Q: What surface of the target does the binder cover?

A: It covers several strands and neighbouring loops of a lipocalin-like domain-containing protein from Flavobacteriaceae. All structures and binding outcomes here are computed, not measured.

Q: The target sequence is: MKYKYCFLLLFLILINCAKSNEPIVSNETLIVGKWELTEAYISAGGPQYWIDVENGHDIDFLENVTFSSSRFTECTTGTFSIIENKLLLKYNCQDFNSEYENEQGYITYDLEFYSDYFIVSPTSGPICIEGCSYKYQKK

The starting design, a helical minibinder of 63 residues, is: SRPGIFELIRDYIRELEEAPPEEKRELAEQVLRLIAQAAAIYGDRKQQRELERLAEEVRRLAQ

Structure prediction before any mutation:
């Protein structure tokens, strides 16, 4: 009898922890696959909100830690890594540079990973000018 | 389906065309900010040229 209420309280706590829509700890294996940019977090002069991205680019992450992407026509390939929920991209084309790169030539993001989408927020290049986050859907 | 960022930009340009002269400058600045956000999203050269053309149109309408 005494443990009936303790079991219910513990069960409710476990359910909340287990059922939260929390970001998954990401790694280079979980992100493998094909993704499309589908939404951007922007402002039109007021509060920020998610808006659809028409014809968003693709990113294809491979098991050998390479990627391909249609984001830049000048360079479509590179290498990636995930370190402490940060996504780092290094485009590998000669003479390619982007205003979004840090001093070491990486485009970097904070990464929030979910089961069938992820959200990136730039941490290199120009500091967020409205639209600091981008949502990619699994293809 | 809700409008995407390109559709929103085009809708705002139409609004800018019809706006009173005293409102055009502020509205144009808002549309240019949306175009800049779209430019950070779209890396394709065709899409970049379209965004540049839209920005020039916005500046012309705000003169």
């Amino acid at each position: 009898m005494k443990y009936k209420y303790c079991f219910l309280l513990l069960f409710l706590i476990l359910i909340n922890c287990a059922k939260s829509n929390e970001p998954i700890v990401s790694n280079e294996t979980l992100i493998v696959g094909k993704w499309e940019l589908t939404e951007a977090y922007i402002s039109a002069g007021g509060p920020q909100y998610w808006i659809d991205v028409e014809n968003g680019h693709d990113i294809d992450f491979l098991e050998n830690v390479t990627f391909s992407s249609s984001r830049f026509t000048e360079c479509t390939t590179g290498t990636f890594s995930i370190i402490e929920n940060k996504l780092l991209l290094k485009y590998n084309c000669q003479d390619f540079n982007s205003e979004y790169e840090n001093e070491q030539g990486y485009i970097t993001y904070d990464l929030e990973f979910y089961s069938d989408y992820f959200i990136v927020s730039p941490t290199s290049g120009p500091i967020c000018i409205e639209g600091c986050s981008y949502k990619y859907q699994k293809k | 389906s809700r409008p995407g960022i390109f559709e929103l930009i085009r809708d705002y340009i139409r609004e800018l065309e019809e706006a009173p002269p005293e409102e055009k400058r502020e509205l144009a600045e808002q549309v240019l900010r949306l175009i800049a956000q779209a430019a950070a999203i779209y890396g394709d050269r065709k899409q970049q040229r379209e965004l540049e053309r839209l920005a020039e149109e916005v500046r012309r309408l705000a003169q």

How would you describe the impact of the binder substitution Ala40→His?

A: Negligible, by prediction. In helix 2, alanine only grazes the target, whereas histidine meets target Pro126 and Cys128 and makes a backbone hydrogen bond to target Arg71. The added contacts bring no evident gain, so the starting design remains the baseline, the best so far, on which the next candidate is built.

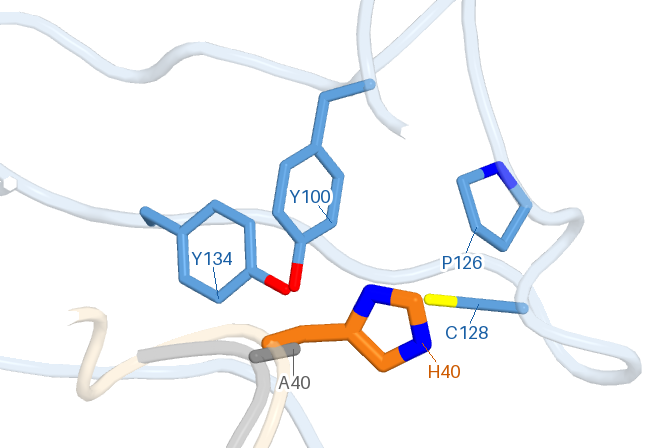
Ala40→His, with the old side chain gray, the new one orange, and target Tyr100, Pro126, Cys128 and Tyr134 blue. These views use one predicted model apiece and draw its polar contacts as dashes; the text follows the consensus of the predictions, so the two can differ.

Q: Is binding enhanced by Ile5→Thr/Leu8→Met?

A: No, predicted binding is greatly diminished. Both original helix 1 residues rest against target Ile51, and Ile5's backbone bonds to target Asp52 and Glu54. The candidate cannot be placed reliably. Small, polar threonine may suit this hydrophobic patch poorly, but either substitution could be responsible.

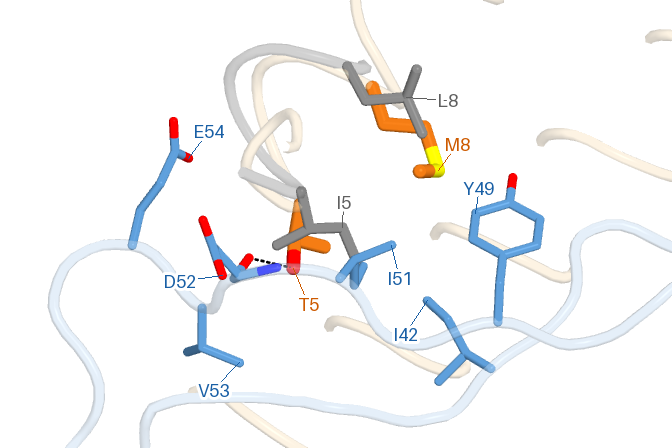
Ile5→Thr/Leu8→Met beside target Ile42, Ile51, Asp52 and Glu54.

Q: How do you rate Arg59→Leu?

A: Neutral, in the predictions. Neither side chain holds a lasting contact with the target from this spot in helix 3, which probably explains it.

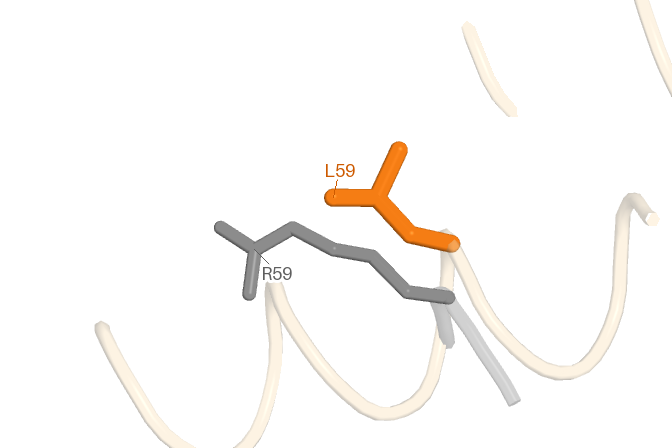
Arg59→Leu, with no target residue near enough to draw.

Q: If the binder carries Arg2→Lys/Tyr12→Val, does binding get stronger?

A: Yes, it is predicted to, and this becomes the baseline. Arg2, in the opening loop, forms salt bridges with target Glu39 and Asp52 and bonds to the backbone of target Trp50; lysine merely brushes Asp52. In helix 1, valine loses tyrosine's faint touch on target Ala44. These losses do not explain the gain.

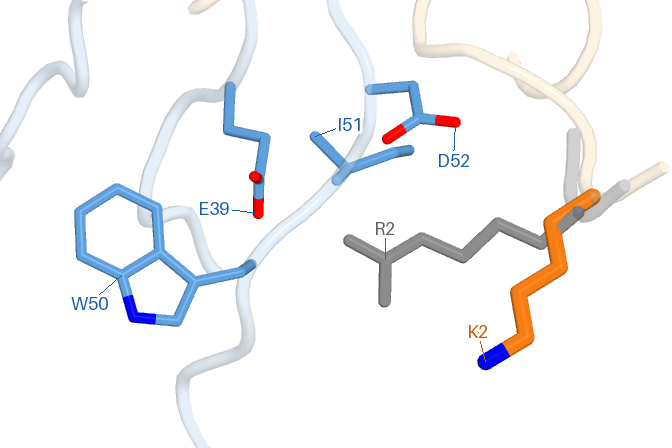
Arg2→Lys beside target Glu39, Trp50, Ile51 and Asp52.

Q: Would Leu8→Lys/Gln37→Thr help or hurt?

A: Hurt badly, as modelled. Lysine still lies against target Ile51, but brings charge to a hydrophobic contact. In helix 2, threonine keeps glutamine's contact with target Ile42 but loses its hydrogen bond to the backbone of target Ser43. Either could be costly.

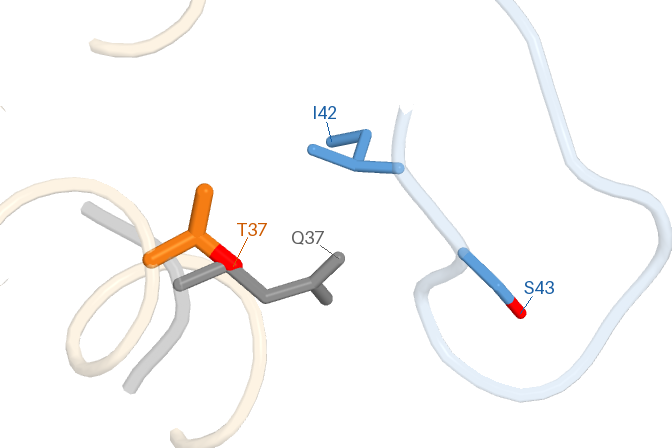
Gln37→Thr beside target Ile42 and Ser43.

Q: Would Phe6→Met strengthen the binder's grip?

A: Yes, predicted binding strengthens, and Met6 joins the baseline. This helix 1 position keeps its backbone hydrogen bond to target Glu54 and now also nestles against that residue, perhaps because a flexible chain fits where a rigid ring cannot.

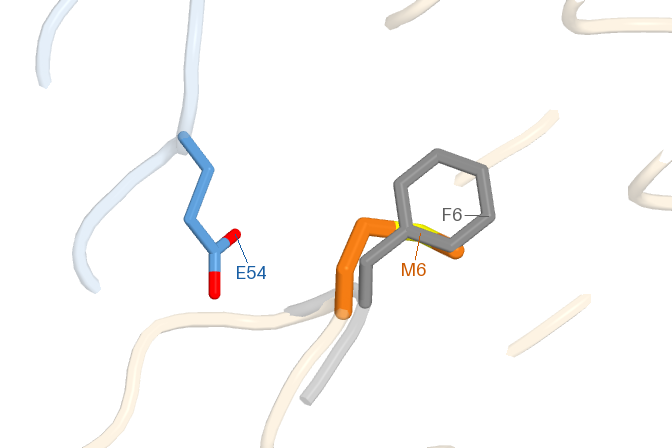
Phe6→Met beside target Glu54.

Q: What is the impact of Ile5→Met/Gln30→Tyr?

A: Negative, by prediction. Methionine keeps contact with target Ile42 and Asp52, but loses target Ile51 and the backbone bond to target Glu54. In helix 2, tyrosine covers target Ala44, Gly45 and Gly46, where glutamine hardly reaches Ala44. The losses at position 5 may outweigh that, though neither substitution is isolated.

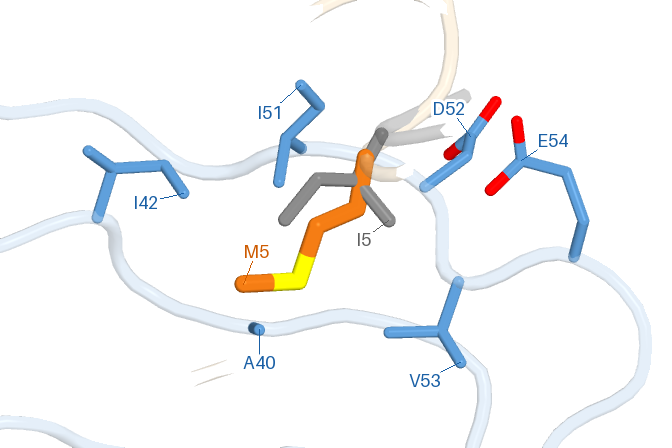
Ile5→Met beside target Ile42, Ile51, Asp52 and Glu54.

Q: Does Ala40→His enhance binding on the current baseline?

A: No, computed binding is essentially unaltered. Histidine again trades alanine's glancing contacts for a backbone bond to target Arg71, now leaning on target Tyr100 and Pro126. More contact need not mean a better design, and alanine stays.

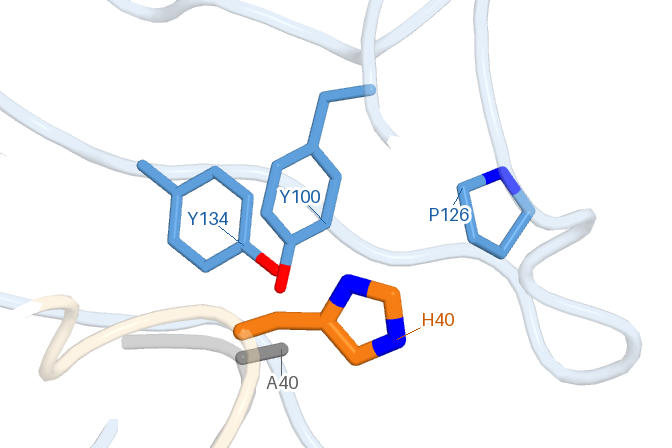
Ala40→His beside target Tyr100, Pro126 and Tyr134.

Q: How do you rate the reversal Lys2→Arg?

A: Neutral, as modelled, so lysine stays. Arginine recovers the salt bridges to target Glu39 and Asp52 and the bond to target Trp50, perhaps worth little where water competes. This suggests that Tyr12→Val supplies the earlier gain.

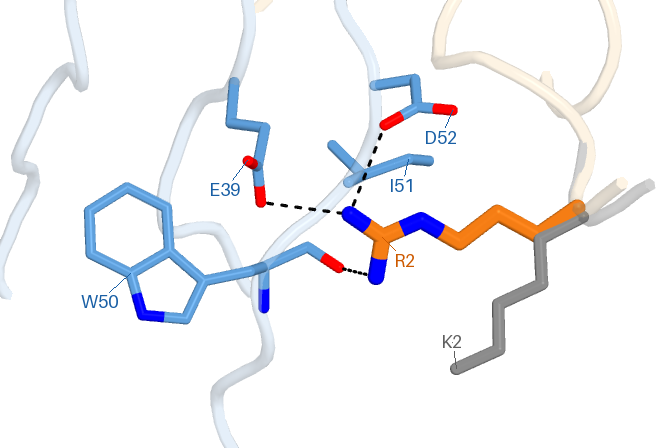
Lys2→Arg beside target Glu39, Trp50, Ile51 and Asp52.

Q: With Arg33→Lys/Leu34→Ala, does binding get stronger?

A: No, it is predicted to weaken sharply. In helix 2, Arg33 covers target Ala44 and Gly45, and Leu34 also meets that alanine. Lysine only skims target Ser43 and Glu130, Ala34 has no stable contact, and binder Gln37 loses its bond to Ser43. This target loop probably needs more bulk against it.

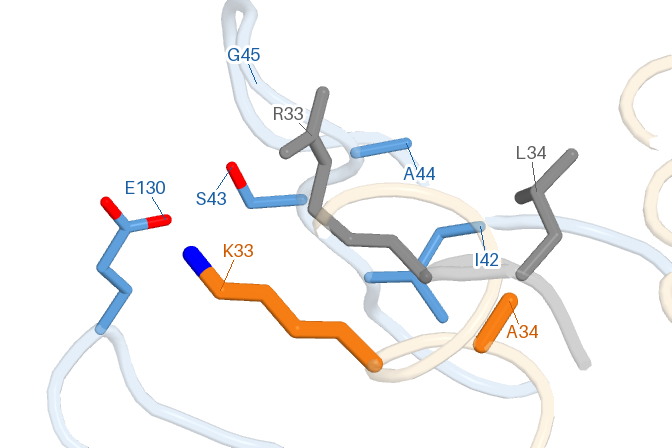
Arg33→Lys/Leu34→Ala beside target Ser43, Ala44, Gly45 and Glu130.

Q: Would Arg33→Phe help or hurt?

A: Neither, really, by prediction, and it is not kept. The ring lies on target Ser43 and Gly45 instead of Ala44 and Gly45, so positive charge seems dispensable here.

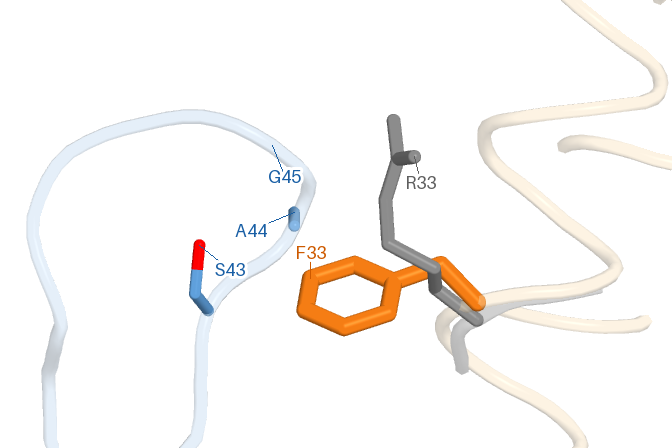
Arg33→Phe beside target Ser43, Ala44 and Gly45.

Q: Would Leu34→Met strengthen the grip?

A: No, it weakens the modelled grip. Both side chains meet target Ala44, so the contacts offer no explanation. Branched leucine may simply fit better.

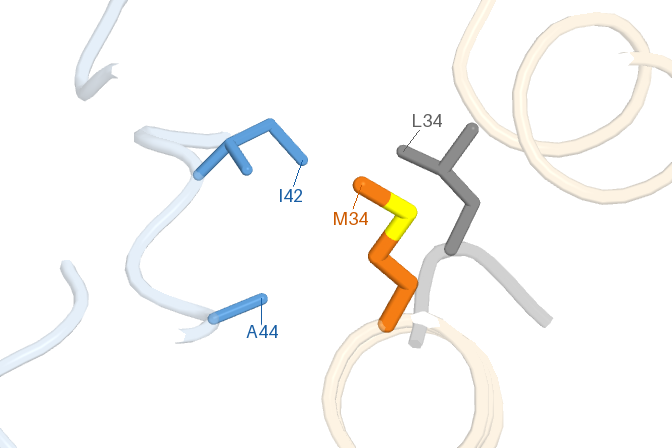
Leu34→Met beside target Ile42 and Ala44.

Q: How would you describe the impact of Gln30→Arg/Tyr42→Pro?

A: Strongly negative, in the predictions, with no trustworthy placement of the binder. Gln30 scarcely reaches target Ala44, but Tyr42, in the loop after helix 2, lies against target Val53 and Glu54 and bonds to the latter's backbone. Proline removes the aromatic ring and constrains the loop, a plausible cause, though arginine may contribute.

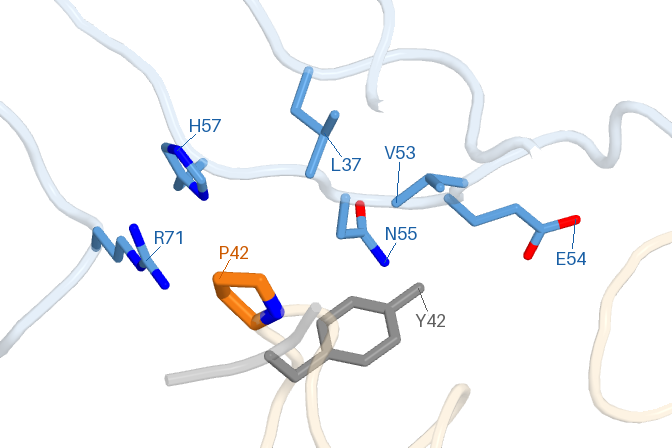
Tyr42→Pro beside target Val53, Glu54, Asn55 and His57.

Q: Is binding enhanced by Pro3→Thr?

A: No, predicted binding is essentially unaltered. In the opening loop, proline grazes target Ile51, and threonine adds only a light touch on target Asp52. Proline stays.

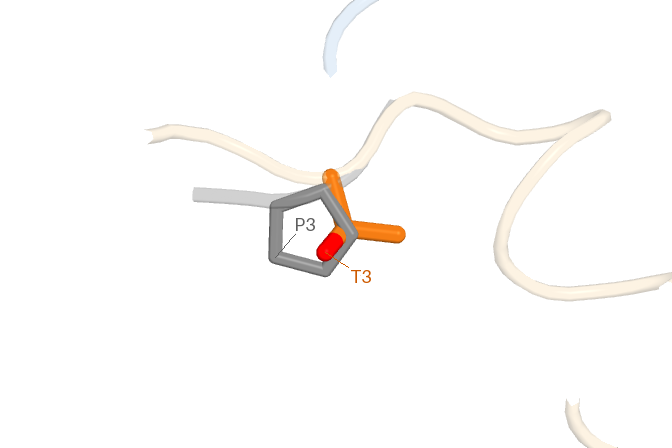
Pro3→Thr, with no target residue near enough to draw.

Q: How do you rate Asp44→Thr?

A: Beneficial, by prediction, and it enters the baseline. Aspartate, in the loop before helix 3, rests on target Thr73; threonine instead makes a backbone-to-backbone hydrogen bond with target Arg71. It may seat the loop better, and removing negative charge near target Glu74 may also help.

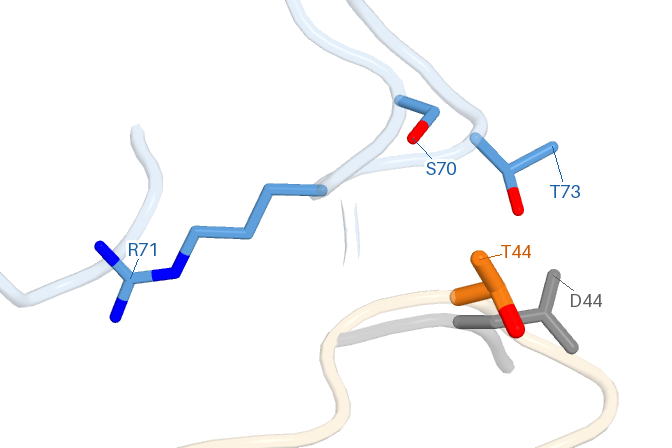
Asp44→Thr beside target Ser70, Arg71 and Thr73.

Q: If the binder carries Ala39→Leu/Thr44→Leu, does binding get stronger?

A: No, it is expected to weaken greatly. Ala39, in helix 2, brushes target Tyr100, but neither leucine keeps hold of the target. The backbone bonds from binder positions 40 and 44 to target Arg71 vanish, suggesting that bulk at one or both substituted sites displaces this segment.

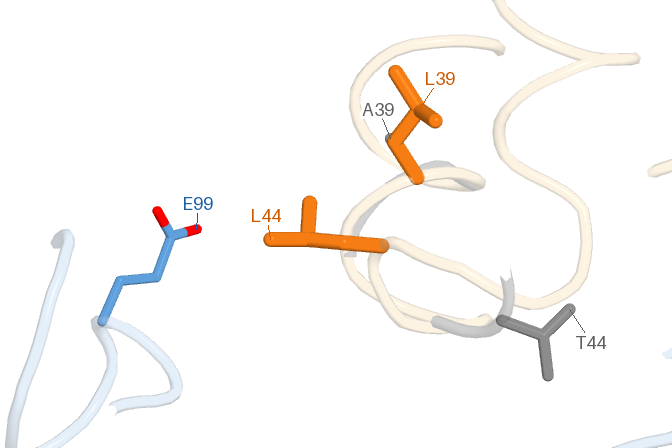
Ala39→Leu/Thr44→Leu near target Glu99, with the old binder laid onto the new pose.

Q: Would Gly4→Arg help or hurt?

A: Hurt severely, as modelled. Arginine gains a salt bridge to target Glu54, but the backbone bonds from binder positions 4, 5 and 6 to that residue disappear. Glycine probably permits a loop shape that presents the start of helix 1 to the glutamate.

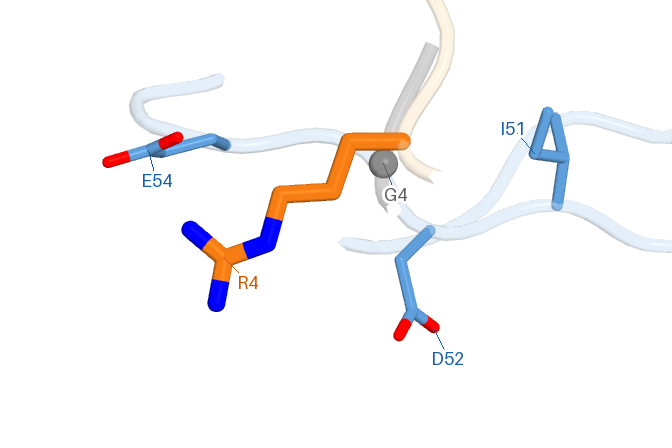
Gly4→Arg beside target Ile51, Asp52 and Glu54.

Q: Which design is best overall?

A: The one carrying Arg2→Lys/Phe6→Met/Tyr12→Val/Asp44→Thr, predicted to bind far better than the start: SKPGIMELIRDVIRELEEAPPEEKRELAEQVLRLIAQAAAIYGTRKQQRELERLAEEVRRLAQ

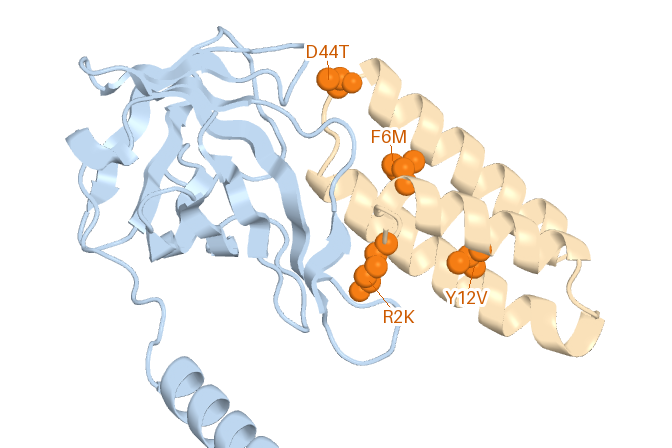
The final complex, with the target pale blue, the binder pale orange and the substituted side chains as orange spheres.

Q: What does this target want from a binder?

A: The predictions favor backbone hydrogen bonds flanked by well-fitted hydrophobic side chains. Binder positions 4 to 7 offer their backbone to target Glu54, with glycine preferred at 4 and methionine at 6. Binder Ile5 and Leu8 cover target Ile51.

In helix 2, they favor leucine at 34 against target Ala44, and probably a large side chain at 33 and glutamine at 37 to reach target Ser43. Binder Ile41, never varied, sits against target Ala40, Val53 and Tyr134, with binder Tyr42 alongside. Small, uncharged threonine at 44 suits the backbone pairing with target Arg71, while binder Arg45 forms a salt bridge with target Glu74.

They argue against arginine at 4 and methionine at 34. Less certainly, because these substitutions come in pairs, they disfavor replacing Ile5 or Leu8, shortening 34 or 37, proline at 42, and leucine at 39 or 44. Extra contacts or salt bridges alone are no assurance of better predicted binding.